Designing a minibinder against a DUF3109 family protein

The target is a DUF3109 family protein from Sandaracinus amylolyticus.

Target sequence: MKKALPVVNGDAARFECVWPGCGGACCKDSRPPVSEGEAARIAEAIPRVVARLRPAARRVVERGAWVTKRMKHGRPMLAIADAYCVFYAEGCALHVLGASEGDKNKYKPATCITFPLDRDDHDRWYVRQHGVENEQWTELACLDPGASSNRAVDSLREEIAFAERVEAGLETWRRPNGR

Starting binder, a 68-residue minibinder: QELTEVERLVKIADRRMRRYEQFSMNPREREIIAELAERLKELAPDDPRVIKILAEYEDFLADLEEDQ

Predicted structure:
């Protein structure tokens, strides 16, 4: 029997995704890092999403500048246009495309797949929330603990399962070399 | 003891900068990063790890200005 992935505050945290009601707020000021494999898969998606992107983001994507040249954390990052990830179109266009093909995660970077899960100061998985790790999520209603009565371990079951695959050494094409 | 504290604070600063760069909608996290940088300058300004992380912090600030 497989041991469940520990999530430090998973029983106490309350969470529920409220998109599209939030307008895709989690894409604001978001530069997800991408592996080479993730970037290649996103490149395949571009012809099918570019027409719905915001004008400034479309220009960035069409000139091939949708991946930054900076090598933060051993990986390039997706670019921003007008304060949102370039693939934002009232939500994540990569998510919408993948969902239309039967796999909402097919084109998304790993960090967007696991959101709001992340690693804390001690490299443990936790749920990002307003007031956790001194974080203030005033623009993301879904990260307010009072916004849902659902336990995060229940509402984030798929995200936790993905993180379990990562911890098991699967999904290596999504990770920087040597990680 | 001092070496252990330096290593811990450098790791925290690095992780928090990565998180903020990825999701830069959390103004309190930016303030915490600045506080860590100041504490590291006071604690061990000549430590190579501190010199390195403070250089990364300056790049982090420059990237934030670019996004303005």
């Amino acid at each position: 029997m497989k041991k469940a992935l520990p999530v430090v505050n998973g029983d106490a945290a309350r969470f529920e995704c409220v998109w599209p009601g939030c307008g895709g707020a989690c894409c604001k000021d978001s530069r997800p890092p991408v592996s080479e494999g993730e970037a290649a898969r996103i490149a395949e998606a571009i012809p099918r999403v570019v027409a719905r992107l915001r004008p400034a983001a479309r220009r960035v994507v069409e000139r091939g500048a949708w991946v930054t040249k900076r090598m933060k954390h051993g990986r390039p990052m997706l670019a921003i246009a007008d304060a949102y990830c370039v693939f934002y179109a009232e939500g994540c266009a990569l998510h919408v495309l993948g969902a239309s093909e039967g796999d909402k995660n097919k084109y998304k970077p790993a960090t967007c797949i696991t959101f709001p899960l992340d690693r804390d100061d001690h490299d443990r998985w936790y749920v990002r929330q307003h007031g956790v790790e001194n974080e203030q999520w005033t623009e993301l209603a879904c990260l307010d603990p009072g916004a849902s009565s659902n336990r995060a371990v229940d509402s984030l079951r798929e995200e936790i399962a993905f993180a379990e695959r990562v911890e098991a050494g699967l999904e290596t094409w999504r990770r920087p070399n040597g990680r | 003891q001092e070496l252990t504290e330096v290593e811990r604070l450098v790791k925290i600063a690095d992780r928090r900068m990565r998180r903020y760069e990825q999701f830069s909608m959390n103004p309190r996290e930016r303030e915490i990063i600045a506080e860590l940088a100041e504490r590291l300058k006071e604690l061990a300004p000549d430590d190579p790890r501190v010199i390195k992380i403070l250089a990364e912090y300056e790049d982090f600030l420059a990237d934030l200005e670019e996004d303005q």

All structures and binding effects described here are computed predictions, not measurements.

The first mutant changes Arg15 to Glu in the binder's first helix, and it comes out ahead in the prediction. Arg15 made a salt bridge with target Asp123, whereas Glu15 sits against target Asp121, a like charge. That local trade looks unfavorable, so the gain may come from the accompanying shift in pose. Binder Arg16 loses its salt bridges to target Asp121 and Glu133, while binder Arg19 picks up Asp121 and a backbone hydrogen bond to target Arg128. This mutant becomes the incumbent, the best design so far and the base for further mutations.

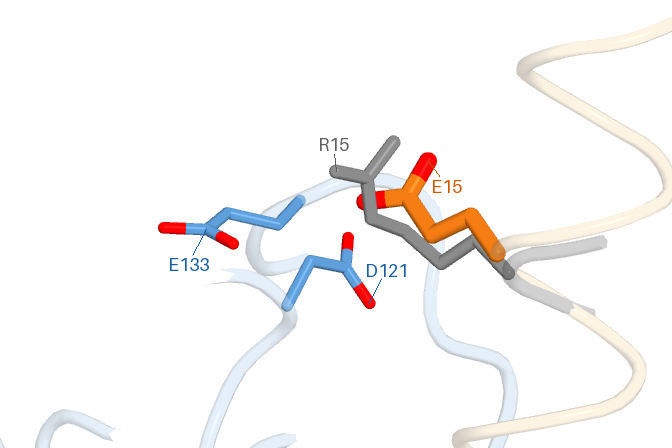
Arg15 to Glu near target Asp121 and Glu133, with the old binder laid onto the new pose, the old side chain gray, the new one orange and target residues blue. In every panel, a dashed line is a polar contact in that particular model; some don't hold up in repeat predictions, and the text doesn't count them.

Changing Met25 to Gln, in the loop after the first helix, ranks far worse. Met25 rests against target Asp29 and Ile80, and a polar amide may be a poor substitute in that setting. The mutant has no reliable pose in which to check this, and it is dropped.

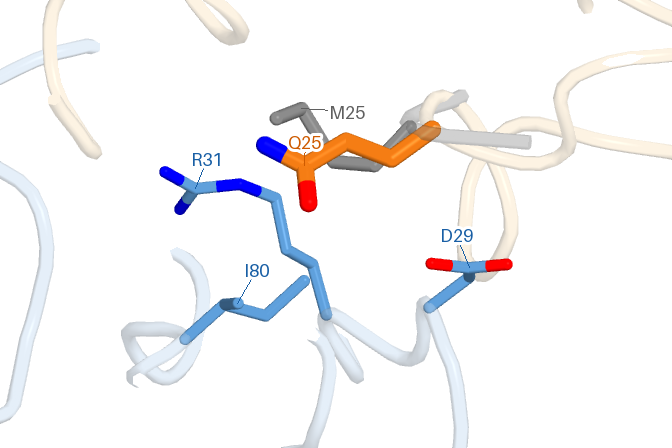
Met25 to Gln, with target Asp29, Arg31 and Ile80.

Asp67 to Leu, near the end of the binder's third helix, also leaves the design far behind the incumbent. Asp67 forms a salt bridge with target Arg31 and touches target Ile80. Leucine cannot keep the charge pairing, a plausible cost, though no dependable pose emerges to show what happens instead.

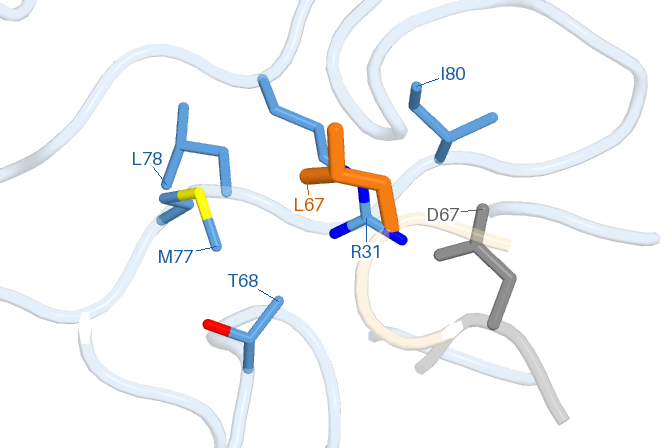
Asp67 to Leu, laid onto the earlier design's pose, near target Arg31, Met77 and Ile80.

The next mutant combines Met25 to Gln with Asp67 to Leu, and predicted affinity rises sharply. The pose shifts. Gln25 hydrogen-bonds to the backbone of target Ala25 and Lys28 and nestles against Lys28, Trp137 and Leu140, while Leu67 lies against target Arg31. Binder Glu15 also escapes its close approach to target Asp121.

Each mutation fares badly alone, so the gain belongs to the pair. Both old residues touched target Ile80, and perhaps replacing them together lets the binder settle where the glutamine finds backbone partners. The double mutant is the new incumbent.

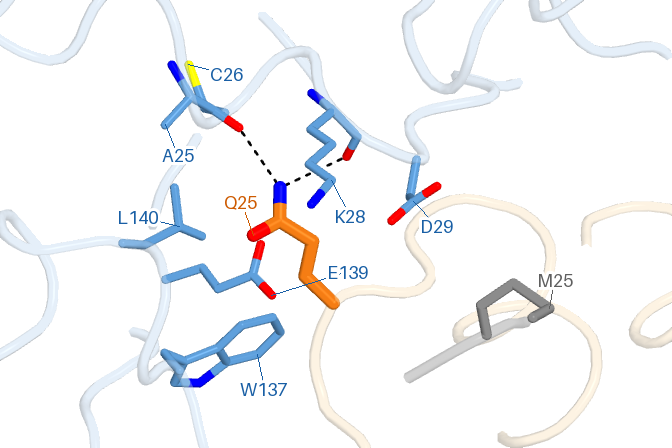
Met25 to Gln, with the old binder laid onto the new pose, among target Ala25, Lys28, Trp137 and Leu140.

Arg18 to Asp, in the first helix, is predicted to stabilize the complex. Arg18 lay against target His73 with its positive charge close to target Arg179. Asp18 instead forms salt bridges with target Lys72 and Arg175 and a hydrogen bond with His73, so the likely benefit is a charge that complements this basic patch. Nearby, binder Asp14 trades target His73 for a salt bridge with Arg175, and binder Lys11 pairs with target Asp123. Asp18 joins the incumbent.

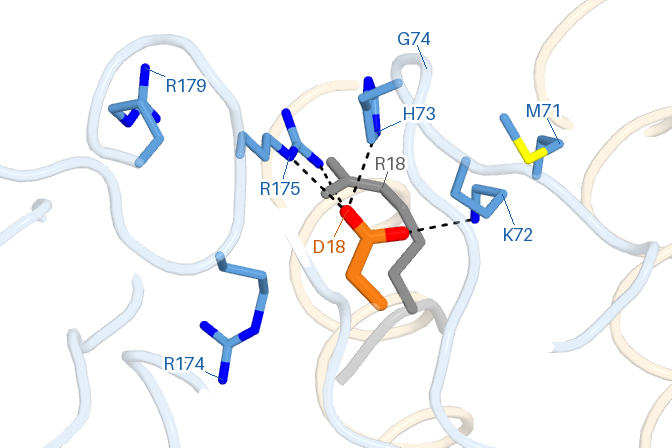
Arg18 to Asp, with target Lys72, His73, Arg175 and Arg179.

With Arg16 to Ala and Arg19 to Gln together, predicted affinity falls steeply. Both of these first-helix arginines formed salt bridges with target Asp121, and Arg19 also touched target Asp118 and hydrogen-bonded to the backbone of Arg119. Neither replacement keeps a lasting contact, and the binder adopts a different pose. Removing both positive charges from this acidic stretch is the probable cause, though their shares cannot be separated.

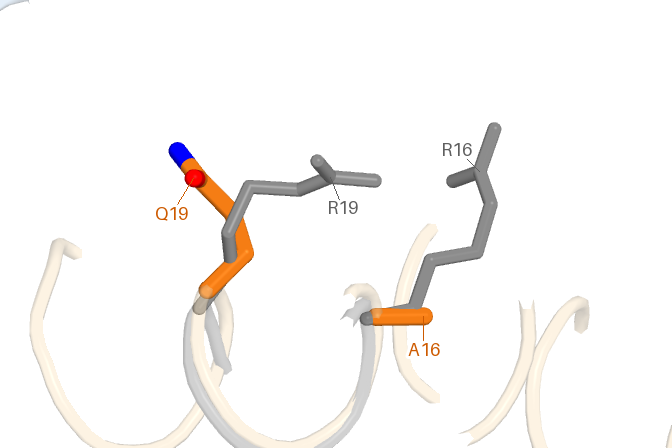
Arg19 to Gln and Arg16 to Ala, with the old binder laid onto the new pose and no target residue close enough to draw.

Pro27 to Phe, at the start of the binder's second helix, ranks much worse than the incumbent. Proline sits against target Gln136, while the larger phenylalanine only grazes Gln136 and Thr138. Binder Phe23 also loses contact with target Arg128. The new ring apparently finds no pocket, and proline's rigid backbone may have helped shape the preceding loop.

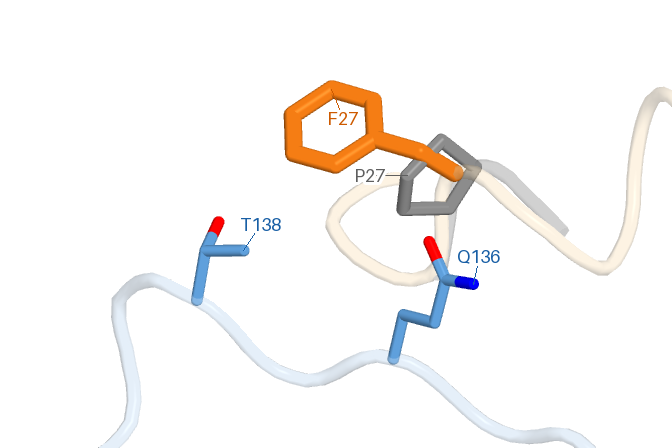
Pro27 to Phe, beside target Gln136 and Thr138.

Replacing Gln25 with Asp is predicted to destabilize the complex greatly. The hydrogen bonds to the backbone of target Ala25 and Lys28 disappear, as does the packing against Trp137 and Leu140, and binder Glu21 and Gln22 lose their backbone bonds to target Arg31. Aspartate is shorter, charged and lacks the amide's hydrogen-bond donor, any of which could unseat it.

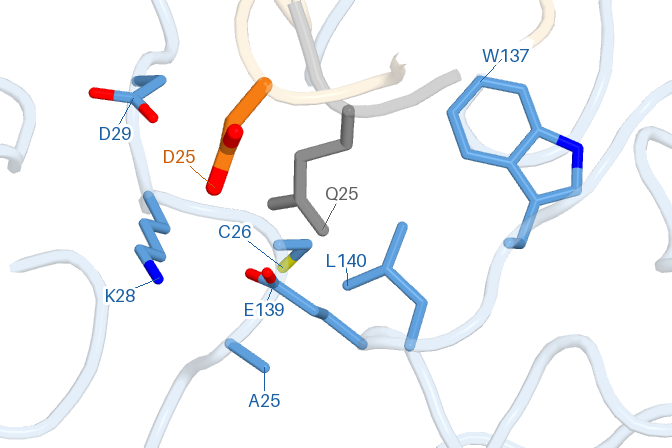
Gln25 to Asp, with target Ala25, Lys28, Trp137 and Leu140.

Phe23 to Tyr adds just a hydroxyl to a binder loop residue, yet comes out far behind in the prediction. Phe23 is surrounded by target Cys26, Ser30, Phe115, Arg128, Trp137 and Leu140. Tyrosine keeps Phe115, Arg128 and Trp137 but loses the others. This suggests a snug, largely hydrophobic pocket that cannot take the extra polar group without displacing the ring.

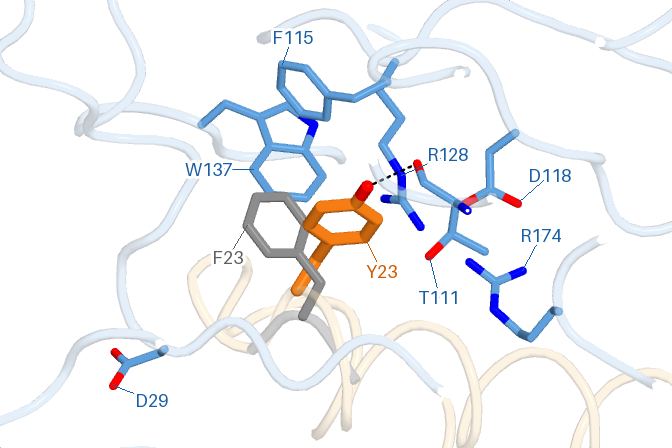
Phe23 to Tyr, near target Phe115, Arg128 and Trp137.

When Arg28 changes to Leu in the second helix, the design ranks far worse. Both side chains lie against target Asn134 and Gln136, so the contacts do not explain the drop. A long, charged residue may simply suit this polar surface better than a hydrophobic one.

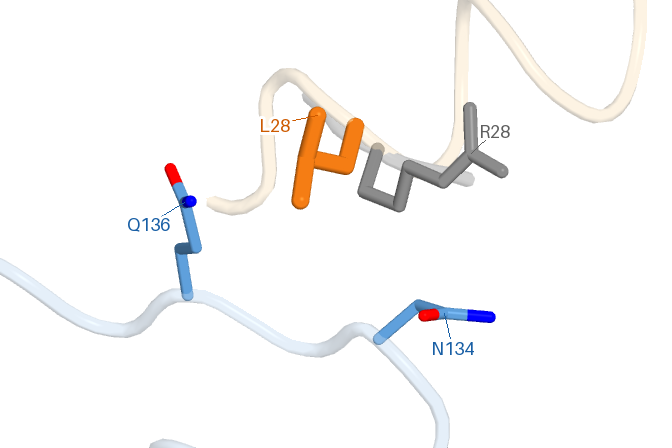
Arg28 to Leu, beside target Asn134 and Gln136.

Pairing Arg16 to Asp with Leu64 to Tyr brings a large fall in predicted affinity, and the mutant has no convincing pose. Arg16 was paired with target Asp121, which an aspartate would be expected to repel. Leu64, in the third helix, only brushed target Arg31. Charge reversal is the more obvious suspect, but the bulkier tyrosine could contribute.

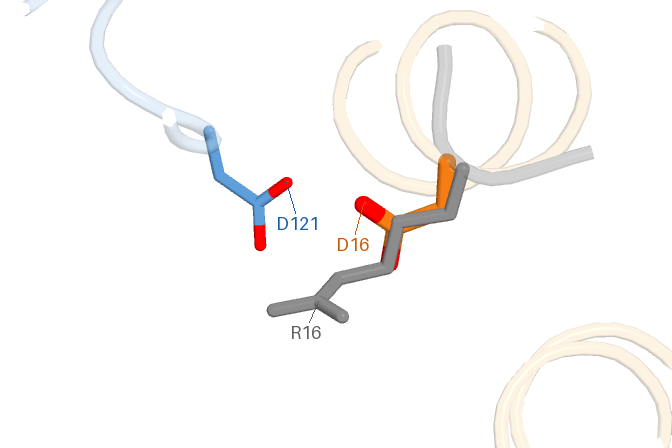
Arg16 to Asp, with target Asp121.

Asp14 to Tyr, in the first helix, puts the design well behind the incumbent. Asp14 makes a salt bridge with target Arg175, which a bulky neutral ring cannot reproduce. The position may need a compact acid, although the mutant's placement is too uncertain to reveal its contacts.

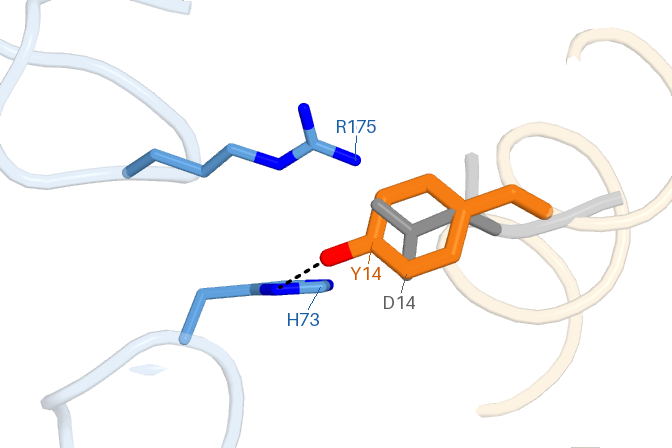
Asp14 to Tyr, near target His73 and Arg175.

Two third-helix mutations, Phe60 to Pro and Leu67 to Met, are together predicted to destabilize the complex severely. Phe60 had only a glancing contact with target Arg70, and Pro60 makes a backbone hydrogen bond there. Met67 touches target Val60 instead of Arg31. Proline within a helix tends to bend or break it, which could explain the relocation, but neither mutation is tested alone.

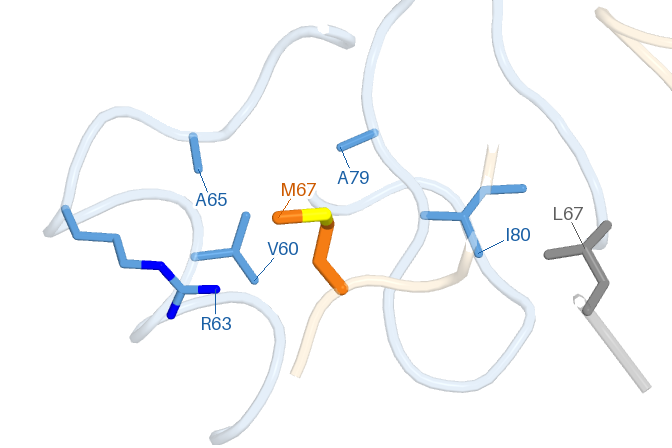
Leu67 to Met, with the old binder laid onto the new pose, near target Val60, Arg63 and Ile80.

Arg19 to Lys combined with Asp59 to Ile ranks far worse and yields no trustworthy pose. In the incumbent, Arg19 engages target Asp118, Arg119 and Asp121, while Asp59 in the third helix scarcely reaches target Arg70. The mutant keeps the positive charge at 19 and loses a negative one at 59, but this result alone cannot say which change matters.

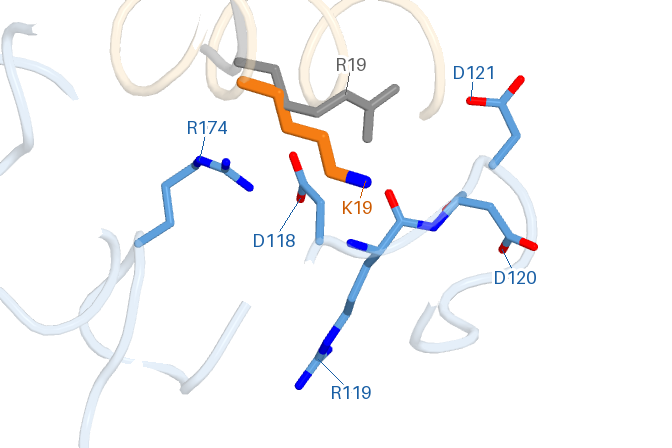
Arg19 to Lys, laid onto the earlier design's pose, with target Asp118, Arg119 and Asp121.

With Arg19 to Lys alone, predicted affinity is essentially unchanged. Lysine still touches target Asp118 and hydrogen-bonds to the backbone of Arg119, although the salt bridge to Asp121 is gone. That bridge therefore looks dispensable, and the previous loss points to Asp59 to Ile, either alone or in combination with the lysine. The incumbent keeps Arg19.

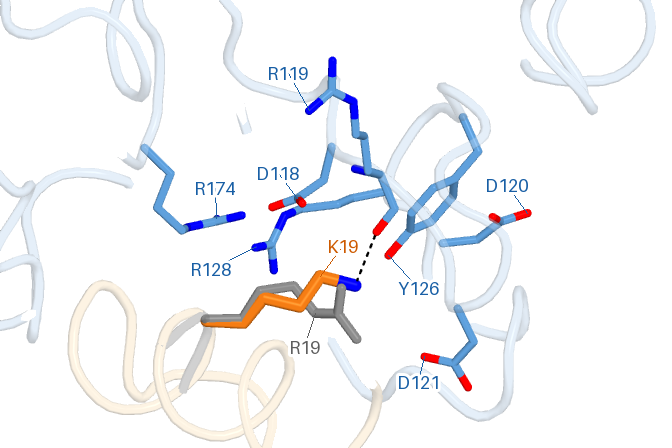
Arg19 to Lys, with target Asp118, Arg119, Asp121 and Arg128.

Gln25 to Glu comes out far behind in the prediction. Glutamate is nearly the same shape as glutamine, yet it holds none of the contacts with target Ala25, Lys28, Trp137 or Leu140. Since both acids fare badly, length alone is an unlikely explanation. The site seems to need a neutral amide that can donate hydrogen bonds to the target's backbone carbonyls.

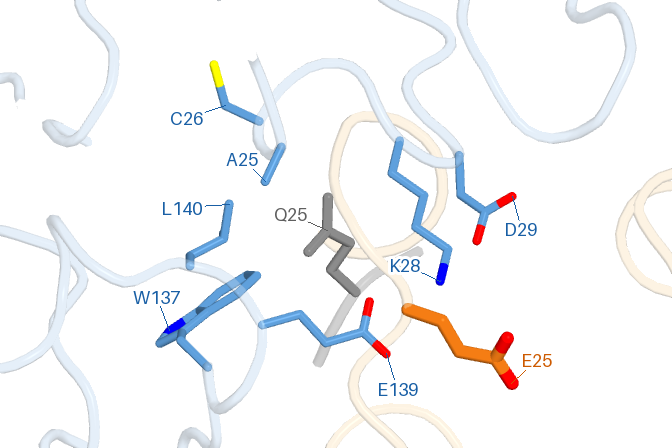
Gln25 to Glu, among target Ala25, Lys28, Trp137 and Leu140.

Changing Gln22 to Thr at the end of the first helix and Asn26 to Asp in the loop sharply lowers predicted affinity. Thr22 keeps the backbone pairing with target Arg31 and the packing on Pro33 and Met77, but loses glutamine's hydrogen bond to target Arg174. Asp26 retains the hydrogen bond to the backbone of target Gln136 while placing a negative charge beside Glu135. Either change could be responsible.

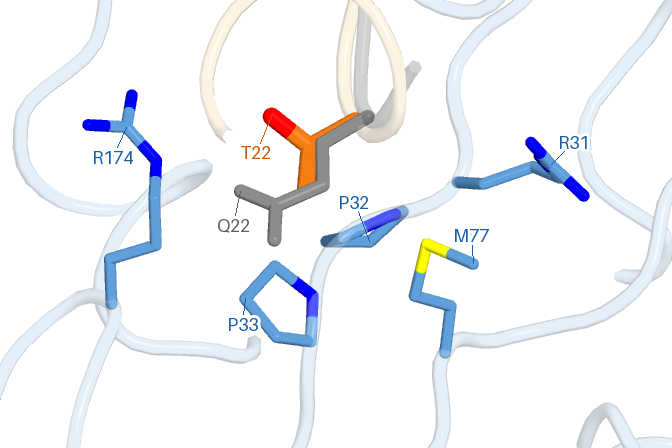
Gln22 to Thr, with target Arg31, Pro33, Met77 and Arg174.

Asp14 to Glu preserves the charge but ranks much worse. Glu14 still forms the salt bridge with target Arg175 and adds contact with His73. Farther along, however, binder Glu21 loses its backbone bond to target Arg31, Gln22 leaves target Met77 and Phe23 leaves target Cys26. The longer side chain may nudge the helix and loop out of place. Together with the tyrosine result, this suggests that size matters here.

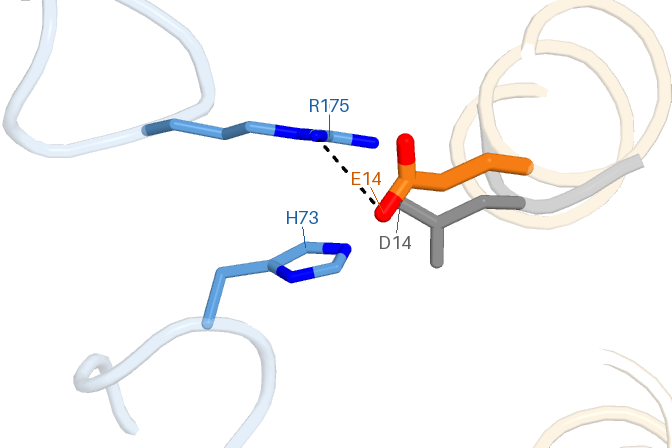
Asp14 to Glu, beside target His73 and Arg175.

The best design overall carries Arg15 to Glu, Arg18 to Asp, Met25 to Gln and Asp67 to Leu. It ranks far better than the starting binder, and its interface is predicted with confidence.

Its sequence: QELTEVERLVKIADERMDRYEQFSQNPREREIIAELAERLKELAPDDPRVIKILAEYEDFLADLEELQ

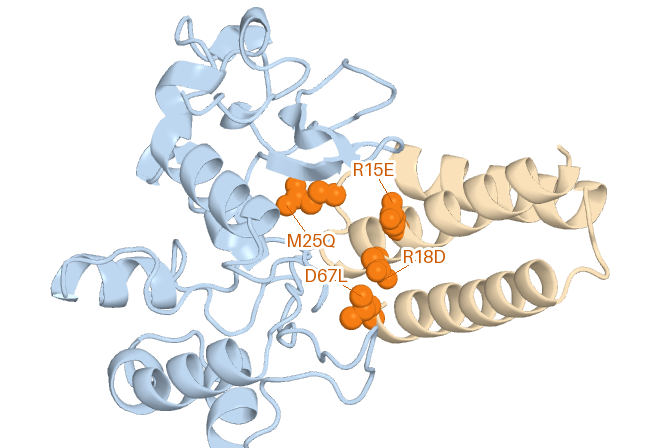
The whole final complex, with the target pale blue, the binder pale orange and the side chains that differ from the start as orange spheres.

The predictions favor a binder anchored by its loop. Phe23 fills the pocket around target Phe115, Trp137 and Leu140, and Gln25 offers a neutral amide to the backbone of target Ala25 and Lys28. Gln25 helps only with Leu67, which rests on target Arg31. Binder Gln22 and Ser24 pair backbone to backbone with target Arg31 and Asp29, while Asn26, Pro27 and Arg28 line the target's stretch from Asn134 to Trp137.

Along the first helix, the predictions favor charges matched to two patches. Short acids at 14 and 18 face target Lys72, His73 and Arg175, while Lys11, Arg16 and Arg19 face target Asp121 and Asp123, with lysine tolerated at 19. Glu15 is the exception, preferred despite an acidic neighbor, perhaps through its effect on the pose.

The changes to avoid, by these predictions, are tyrosine at 23, an acid at 25, a larger residue at 14, phenylalanine at 27, leucine at 28 and the joint loss of positive charge at 16 and 19. Proline inside the third helix and the loss of Asp59 are also suspect, though each appears only alongside another mutation.